The target was the PH domain of Arf-GAP with ANK repeat and PH domain-containing protein cnt-1, from Caenorhabditis elegans.

Target sequence: DVMMEGYLYKRSSNAFKTWNRRWFQIKDKQLLYSHRSTDLEPATIMEENLRICLVRPAPSNIDRIGCFELVTPTRIHLLQADSESLCQDWMRALQRTIL
Starting binder, a nanobody: QVQLQESGGGTVQPGGSLKLSCSAAPEDYSKLKQAGWFRQAPGQEREFVAGIWLARGSTYYADSVKGRFTISRDNAMNAVYLQMNSVKAEDTAVYYCAAALEYGPLTLEESYDYWGQGTQVTVSS

In silico complex, binder last:
Amino acid sequence: DVMMEGYLYKRSSNAFKTWNRRWFQIKDKQLLYSHRSTDLEPATIMEENLRICLVRPAPSNIDRIGCFELVTPTRIHLLQADSESLCQDWMRALQRTIL
Amino acid sequence: QVQLQESGGGTVQPGGSLKLSCSAAPEDYSKLKQAGWFRQAPGQEREFVAGIWLARGSTYYADSVKGRFTISRDNAMNAVYLQMNSVKAEDTAVYYCAAALEYGPLTLEESYDYWGQGTQVTVSS
Repeated sequence: DVMMEGYLYKRSSNAFKTWNRRWFQIKDKQLLYSHRSTDLEPATIMEENLRICLVRPAPSNIDRIGCFELVTPTRIHLLQADSESLCQDWMRALQRTIL
Repeated sequence: QVQLQESGGGTVQPGGSLKLSCSAAPEDYSKLKQAGWFRQAPGQEREFVAGIWLARGSTYYADSVKGRFTISRDNAMNAVYLQMNSVKAEDTAVYYCAAALEYGPLTLEESYDYWGQGTQVTVSS
């Protein structure tokens, strides 16, 4: 079952640091995304096992509202919700899944 | 400035075991959020071995050591350990303890603020 879903922006890791809007889902302890909520293609797995991750607010030097980080043993994913309230909802859902 | 005290290095036969320790003063240890072990063999770059996020005790291992090495913590002793079992010749290296005041990816050297001086582990028959 899907524990939470919705659009988030993810910042690319390349030098341009573009923000890409994707449909994200928390499902089966995984974080998945696709281009749209109506996509029938298999979603991309961003993280296969959320239990080995940490979630935190983005650093203050990110001058955008609604940002948070998903920290994995090997890298950091920087994500942005449409509002600070949605950001808190996402962080709570991720934290609940991580527990 | 946190000083990390490493111990436990030495010579061990292939297939043997060795336990490394890394400790800090209580006031310094209580501020640490993560610790890890890295190693460097002669002529090679330093590589990640094992790491731990200290509050929850979550661990992560390099593929080359999974199932053989165990990182653990003892917060009462202000220490982190690396239990090395079933050691192989390729485990010969200087082992470094590392620690940080903030969480970050465990495998990346830039995630760590403090480093020990290193302890030699030699696997020889």

Every structure and every verdict on binding below was computed by structure prediction; none was measured. Residues were numbered sequentially along each chain as shown, not by an antibody scheme.

The first round made the single mutation Y60N, and it was predicted to impair binding severely, so the starting design remained the best design so far. Tyr60 sits in CDR2, the nanobody's second binding loop, where it packed on the target's Pro73 and Thr74. Asn60 could not be placed with confidence. A likely reason is that asparagine is smaller and lacks the aromatic ring that had covered this loop of the target.

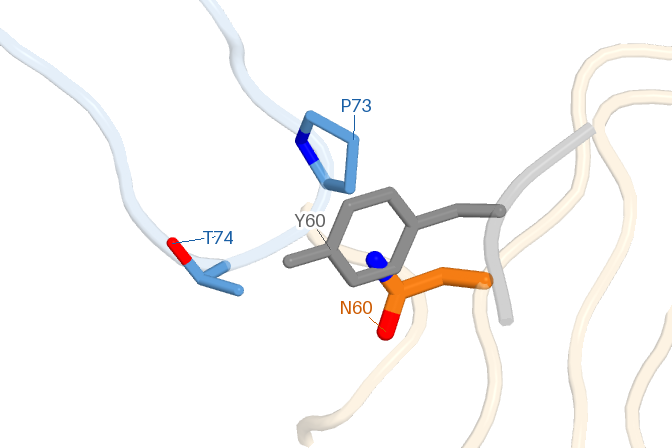
Close-up of Y60N with target residues Pro73 and Thr74; the old side chain is gray, the new one orange and the target blue. Only one of the repeated predictions is pictured each time, with dashes for its possible hydrogen bonds; a bond that most other predictions lack is treated as absent in the text.

The next round combined S58L + Y103N. The pair was superior by the score, a plain gain, and became the best design so far. Ser58, in CDR2, had made no lasting contact with the target, whereas Leu58 packed on the target's Ile52, one nonpolar side chain against another. Asn103, in the third binding loop, CDR3, kept what Tyr103 had: packing on the target's Leu54 and a hydrogen bond from its backbone to the target's Arg56. The new Leu58 contact may explain the gain, but the two mutations were not separated.

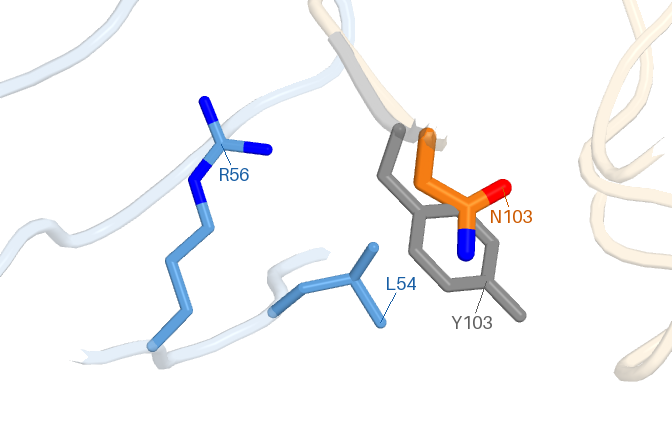
Close-up of Y103N with target residues Leu54 and Arg56.

P105S followed, in CDR3. It was predicted to destabilize the complex by a wide margin, and the previous design was kept. Pro105 had packed on the target's Thr74, Arg75 and Ile76. Ser105 still touched Thr74 and Arg75, and its side chain gained a hydrogen bond to the backbone of Pro73, but the contact with Ile76 was gone. Serine is smaller and more polar than proline, so it probably offered too little nonpolar surface here, and the new hydrogen bond did not make up for that.

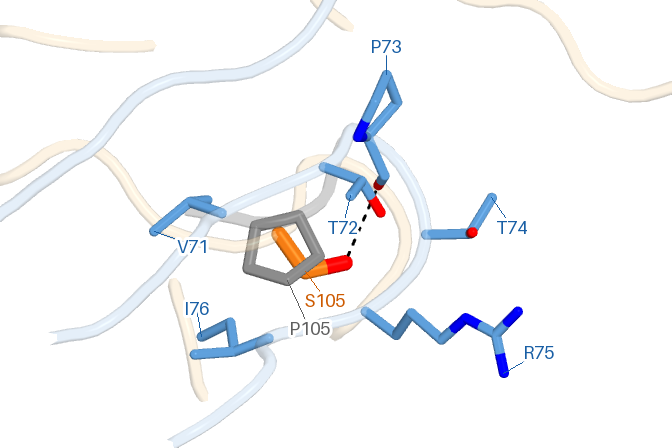
Close-up of P105S with target residues Val71, Thr72, Pro73, Thr74, Arg75 and Ile76.

Three mutations were then made together, W53Y + R56F + P105V. The result was far inferior by the score, and the best design so far did not change. In that design, the binder's Trp53 packed on the target's Cys53, Leu54, Val71, Thr72 and Pro73. The binder's Arg56 used its side chain to hydrogen-bond the backbones of the target's Arg51 and Cys53, and also packed on Leu54. None of the three replacements could be positioned confidently. Phenylalanine cannot form arginine's hydrogen bonds, which may have contributed, but the blame cannot be divided.

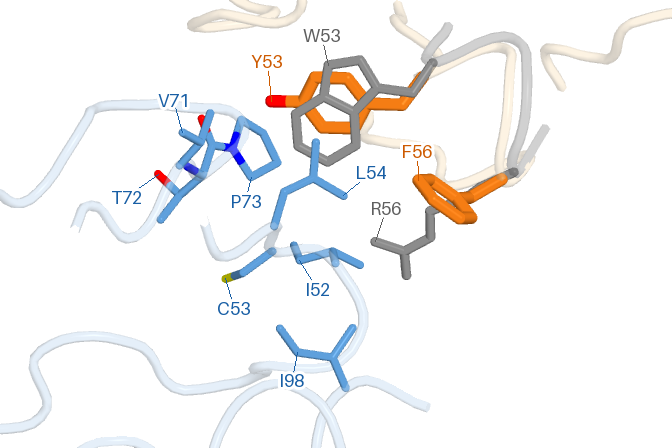
Close-up of W53Y and R56F with target residues Ile52, Cys53, Leu54, Val71, Thr72, Pro73 and Ile98.

Another triple change, R56G + P105E + L108T, was predicted to impair binding heavily and was not carried forward. Glu105 kept the packing of Pro105 on Thr74, Arg75 and Ile76, and its side chain added a hydrogen bond to the backbone of Ile76. Gly56 had no lasting contact with the target, and Thr108 lost the slight touch Leu108 had made on Thr74. Glycine has no side chain to replace arginine's hydrogen bonds, a plausible part of the loss, though this round could not isolate it.

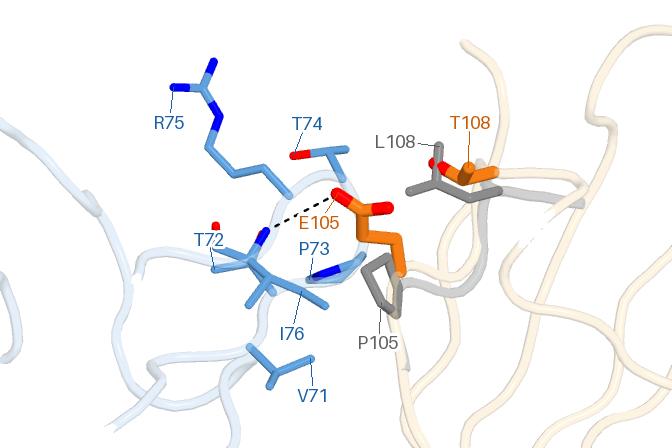
Close-up of P105E and L108T with target residues Val71, Thr72, Pro73, Thr74, Arg75 and Ile76.

With L106Y + L108A, both in CDR3, the complex was predicted to be strongly destabilized, so the earlier design stood. Tyr106 preserved both contacts of Leu106 with the target's Pro73, the packing and the hydrogen bond between backbones. The damage appeared elsewhere: the binder's Trp53 lost its packing on Thr72 and Pro73, and Leu58 came away from Ile52. Tyrosine is bulkier than leucine and may have upset the fit around it, but Ala108 changed at the same time.

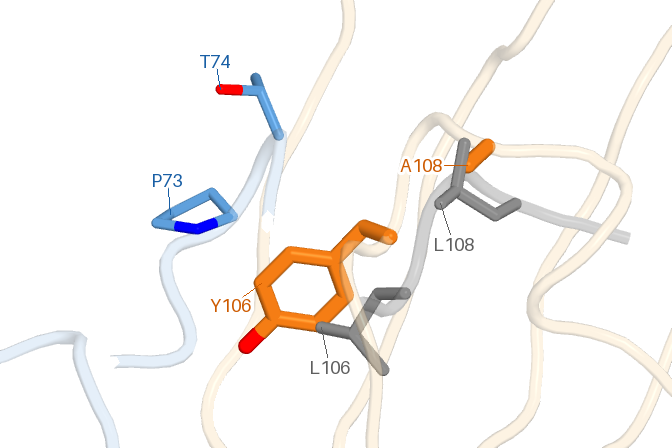
Close-up of L106Y and L108A with target residues Pro73 and Thr74.

The round after that tested R56L + L58F + P105L. It was inferior by a large margin, and nothing was carried forward. All three positions had been in contact with the target: Arg56 through hydrogen bonds and packing, Leu58 on Ile52, and Pro105 on Thr74, Arg75 and Ile76. No replacement settled into a trustworthy position, so there were no new contacts to compare. Leucine at 56 would have lacked arginine's polar group, but the share of each mutation is unknown.

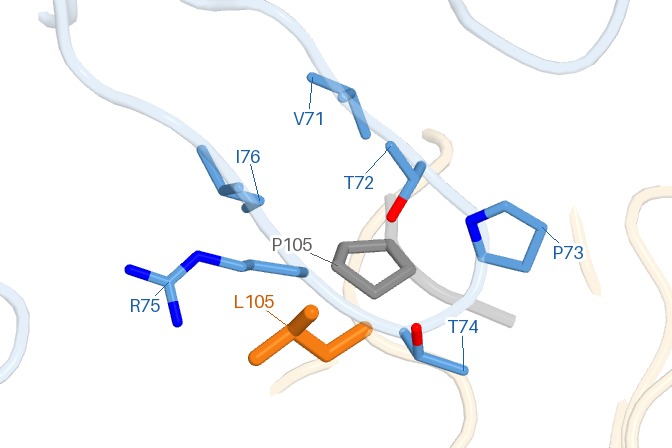
Close-up of P105L with target residues Val71, Thr72, Pro73, Thr74, Arg75 and Ile76.

W53R was tried alone, and it was predicted to improve binding, becoming the best design so far. The broad packing of Trp53 gave way to a single hydrogen bond from the Arg53 side chain to the backbone of the target's Ile52. Other contacts shifted too. The binder's Arg56 exchanged its hydrogen bond to Cys53 for one to the backbone of Ile98, Leu106 began packing on Ile52, and the Thr107 side chain gained a hydrogen bond to the backbone of Pro73. Asn103 lost its backbone hydrogen bond to the target's Arg56. Arginine's polar, charged end probably suited the exposed backbone at Ile52, though the contacts alone do not show why this outweighed the lost packing.

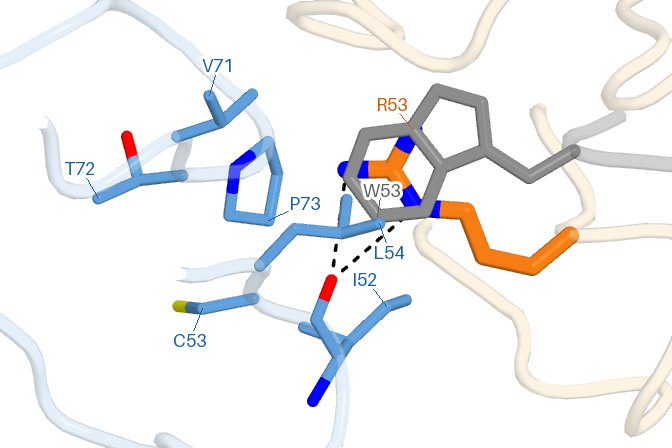
Close-up of W53R with target residues Ile52, Cys53, Leu54, Val71, Thr72 and Pro73.

T107Q came next, again a single change in CDR3. It was predicted to destabilize the complex severely, and the Arg53 design was retained. Thr107 had packed on the target's Thr74 and hydrogen-bonded the backbone of Pro73 through both its own backbone and its side chain. Gln107 had no reliable position. Glutamine is longer than threonine, and its extra size may not have fitted in this spot.

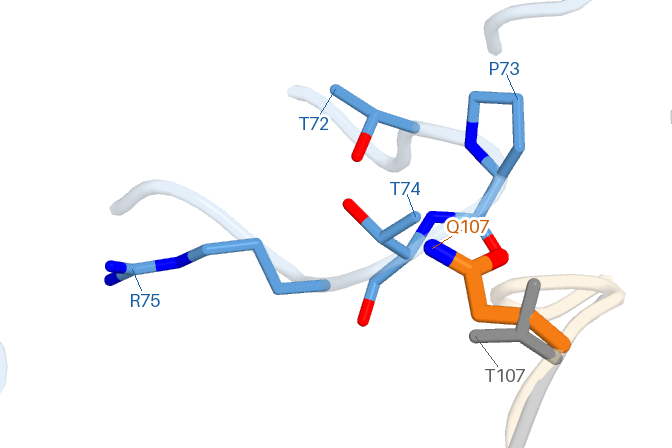
Close-up of T107Q, laid onto the earlier design's pose, with target residues Thr72, Pro73, Thr74 and Arg75.

Position 107 was revisited in T107V + E109A, and the score barely moved, so the best design so far was unchanged. Val107 kept the hydrogen bond between backbones at Pro73 and the packing on Thr74, losing only the side-chain hydrogen bond. Residue 109 made no lasting contact before or after. Valine is close to threonine in size, which probably explains why it was tolerated.

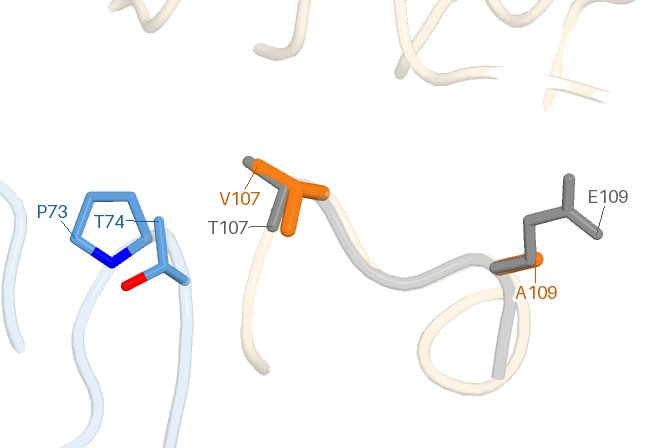
Close-up of T107V and E109A with target residues Pro73 and Thr74.

The same valine reappeared in L101S + T107V + D113A, with predicted binding essentially unaltered and no new best. Val107 again kept its backbone hydrogen bond and its packing while giving up the side-chain hydrogen bond. Residues 101 and 113, also in CDR3, had no steady contact with the target in either version, which fits the small effect.

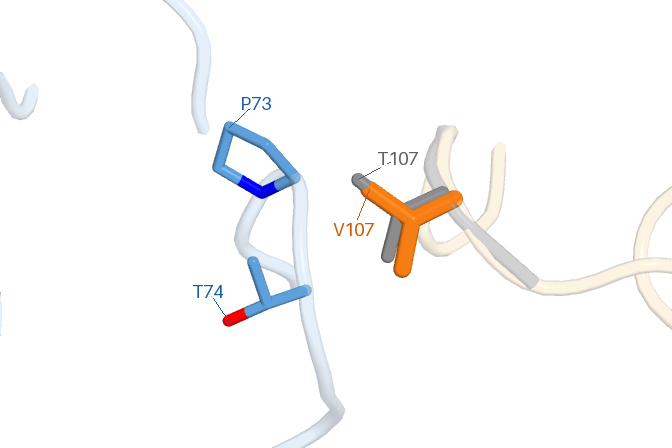
Close-up of T107V with target residues Pro73 and Thr74.

R56V + L108G was inferior by the score, a plain loss rather than a collapse, and was set aside. Val56 could not replace the side-chain hydrogen bond from the binder's Arg56 to the backbone of Ile98, presumably because its side chain is nonpolar. Gly108 lost a marginal touch on Thr74. Arg53 also lost its hydrogen bond to Ile52, Pro105 its packing on Val71, and Leu106 its packing on Ile52. Tyr60 gained packing on Ile52, and Asn103 regained its backbone hydrogen bond to the target's Arg56, but these did not offset the losses.

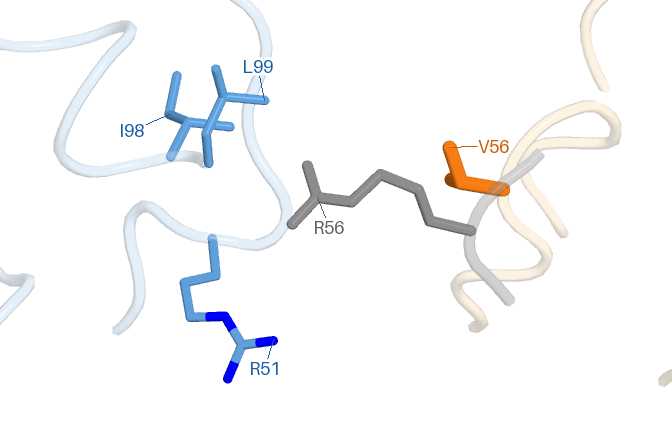
Close-up of R56V with target residues Arg51, Ile98 and Leu99.

In the round with T59D alone, predicted binding was about the same, and the best design so far stayed in place. Thr59, in CDR2, only grazed the target's Ile52, and so did Asp59. Asn103 regained its backbone hydrogen bond to the target's Arg56, without a clear benefit. With so little contact at position 59, even a new negative charge seemed to matter little.

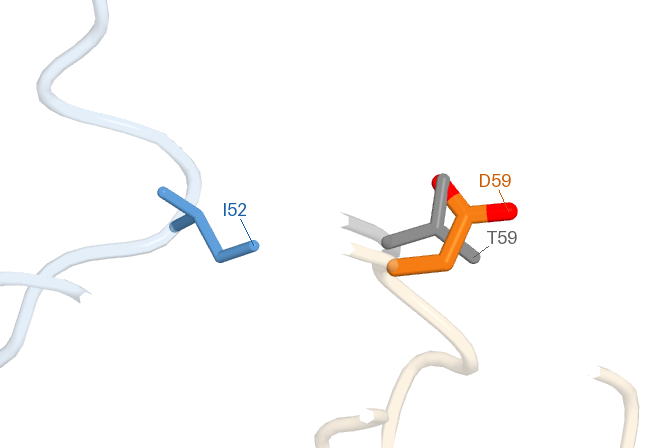
Close-up of T59D with target residue Ile52.

Y60L + P105L was predicted to impair binding drastically, and it was dropped. Tyr60 had packed on Pro73 and Thr74, and Pro105 on Val71, Thr74, Arg75 and Ile76. Neither leucine could be placed with confidence. Leucine is nonpolar but not aromatic, so losing the ring at position 60 may have hurt, as it may have with asparagine. The two changes were not tested apart.

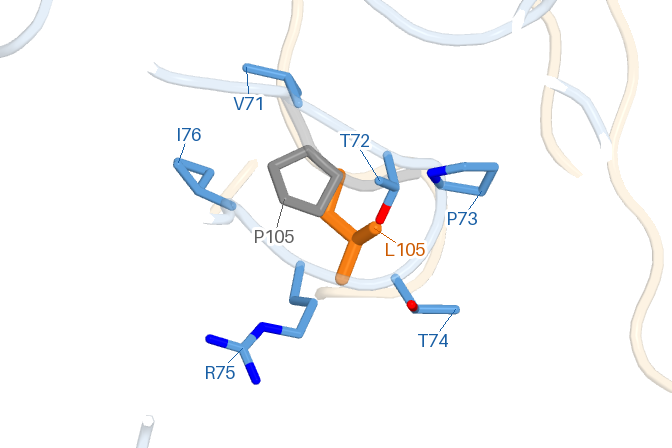
Close-up of P105L, laid onto the earlier design's pose, with target residues Val71, Thr72, Pro73, Thr74, Arg75 and Ile76.

A triple change, T59P + T107V + D113A, was predicted to stabilize the complex and became the best design so far. Pro59 still only brushed Ile52, Val107 behaved as it had before, and residue 113 remained out of steady contact. Arg53 gained packing on the target's Leu54, while Pro105 lost its contact with Val71. T107V had twice left the score almost level in other combinations, which draws attention to T59P, but no round isolated it. The contacts offer only a partial explanation.

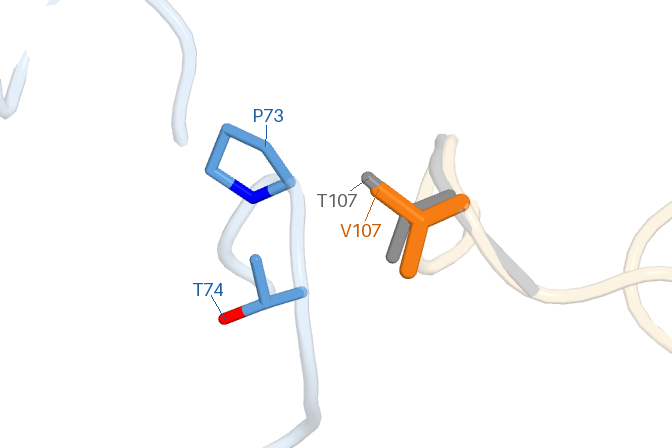
Close-up of T107V with target residues Pro73 and Thr74.

P59A then replaced the new proline, and the score was nearly level, so Pro59 was kept. Ala59 made the same glancing contact with Ile52. Proline itself therefore did not appear essential at this position, in keeping with how little the residue touched the target.

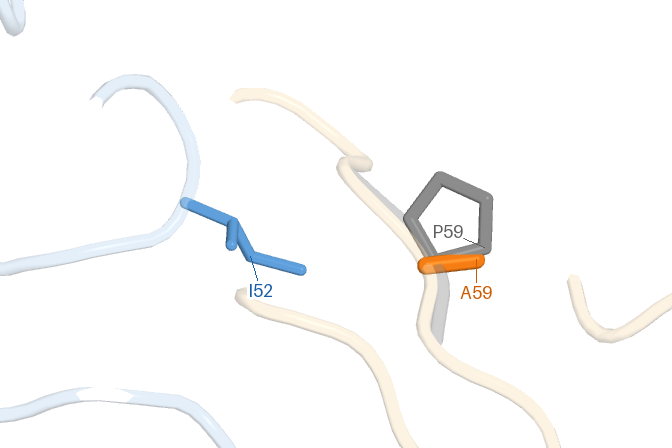
Close-up of P59A with target residue Ile52.

R56Y + P105W was far inferior by the score and was rejected. The binder's Arg56 lay close to the target's Arg51, a like charge, yet its side chain also hydrogen-bonded the backbone of Ile98. Neither aromatic replacement had a dependable position. Removing the like charge brought no visible benefit, and tryptophan's much greater bulk may have been a poor match where Pro105 had packed, but the two effects cannot be separated.

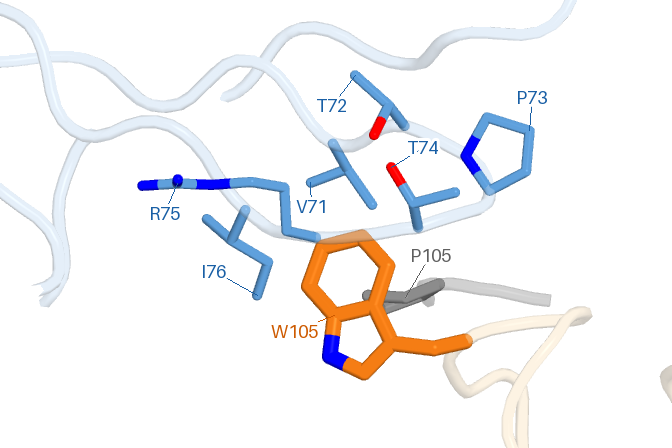
Close-up of P105W with target residues Val71, Thr72, Pro73, Thr74, Arg75 and Ile76.

Y60N was also tested in this improved background. It was again predicted to destabilize the complex greatly, and Tyr60 stayed. This time Asn60 could be placed: it still packed on Pro73 but no longer on Thr74. The side-chain hydrogen bonds of Arg53 to Ile52 and of Arg56 to Ile98 disappeared, as did Leu106's packing on Ile52. The smaller, non-aromatic side chain again seemed unable to do tyrosine's job.

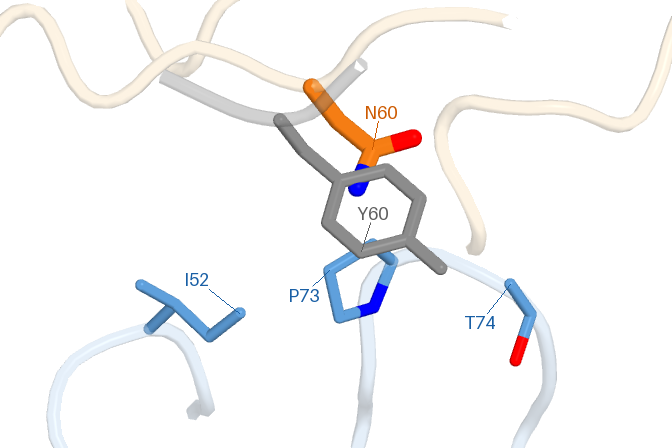
Close-up of Y60N with target residues Ile52, Pro73 and Thr74.

The overall best was the design carrying W53R, S58L, T59P, Y103N, T107V and D113A, predicted to bind far better than the starting nanobody.

Final sequence: QVQLQESGGGTVQPGGSLKLSCSAAPEDYSKLKQAGWFRQAPGQEREFVAGIRLARGLPYYADSVKGRFTISRDNAMNAVYLQMNSVKAEDTAVYYCAAALENGPLVLEESYAYWGQGTQVTVSS

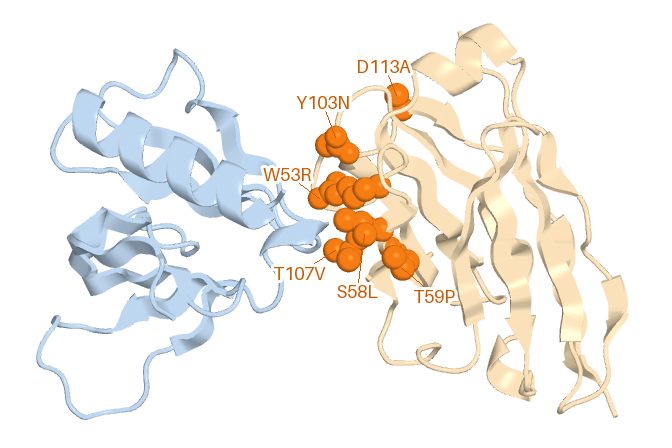
The whole final complex, with the target in pale blue, the binder in pale orange and the side chains that differ from the start as orange spheres.

For this target, the predictions favored an aromatic Tyr60 against Pro73 and Thr74; asparagine failed there twice on its own. They favored Pro105 against Thr74, Arg75 and Ile76. Serine alone was much worse, and valine, glutamate, leucine and tryptophan also failed, though always alongside other mutations. Arg53 was preferred to tryptophan, with its side chain reaching the backbone of Ile52. Arg56 is best kept for its hydrogen bond to the backbone of Ile98: every replacement came with a loss, but never in isolation.

A nonpolar Leu58 suited Ile52, and Asn103 was compatible with Leu54, though the two arrived together. Leu106 is the safer choice beside Pro73 and Ile52, since tyrosine was tried only with a second change. Position 107 accepted threonine or the similarly sized valine but not the longer glutamine. Position 59 was permissive, and residues 101, 109 and 113 made no steady contact. What the predictions advise against is shrinking Tyr60, replacing Pro105, or giving up the side-chain hydrogen bonds of the two CDR2 arginines.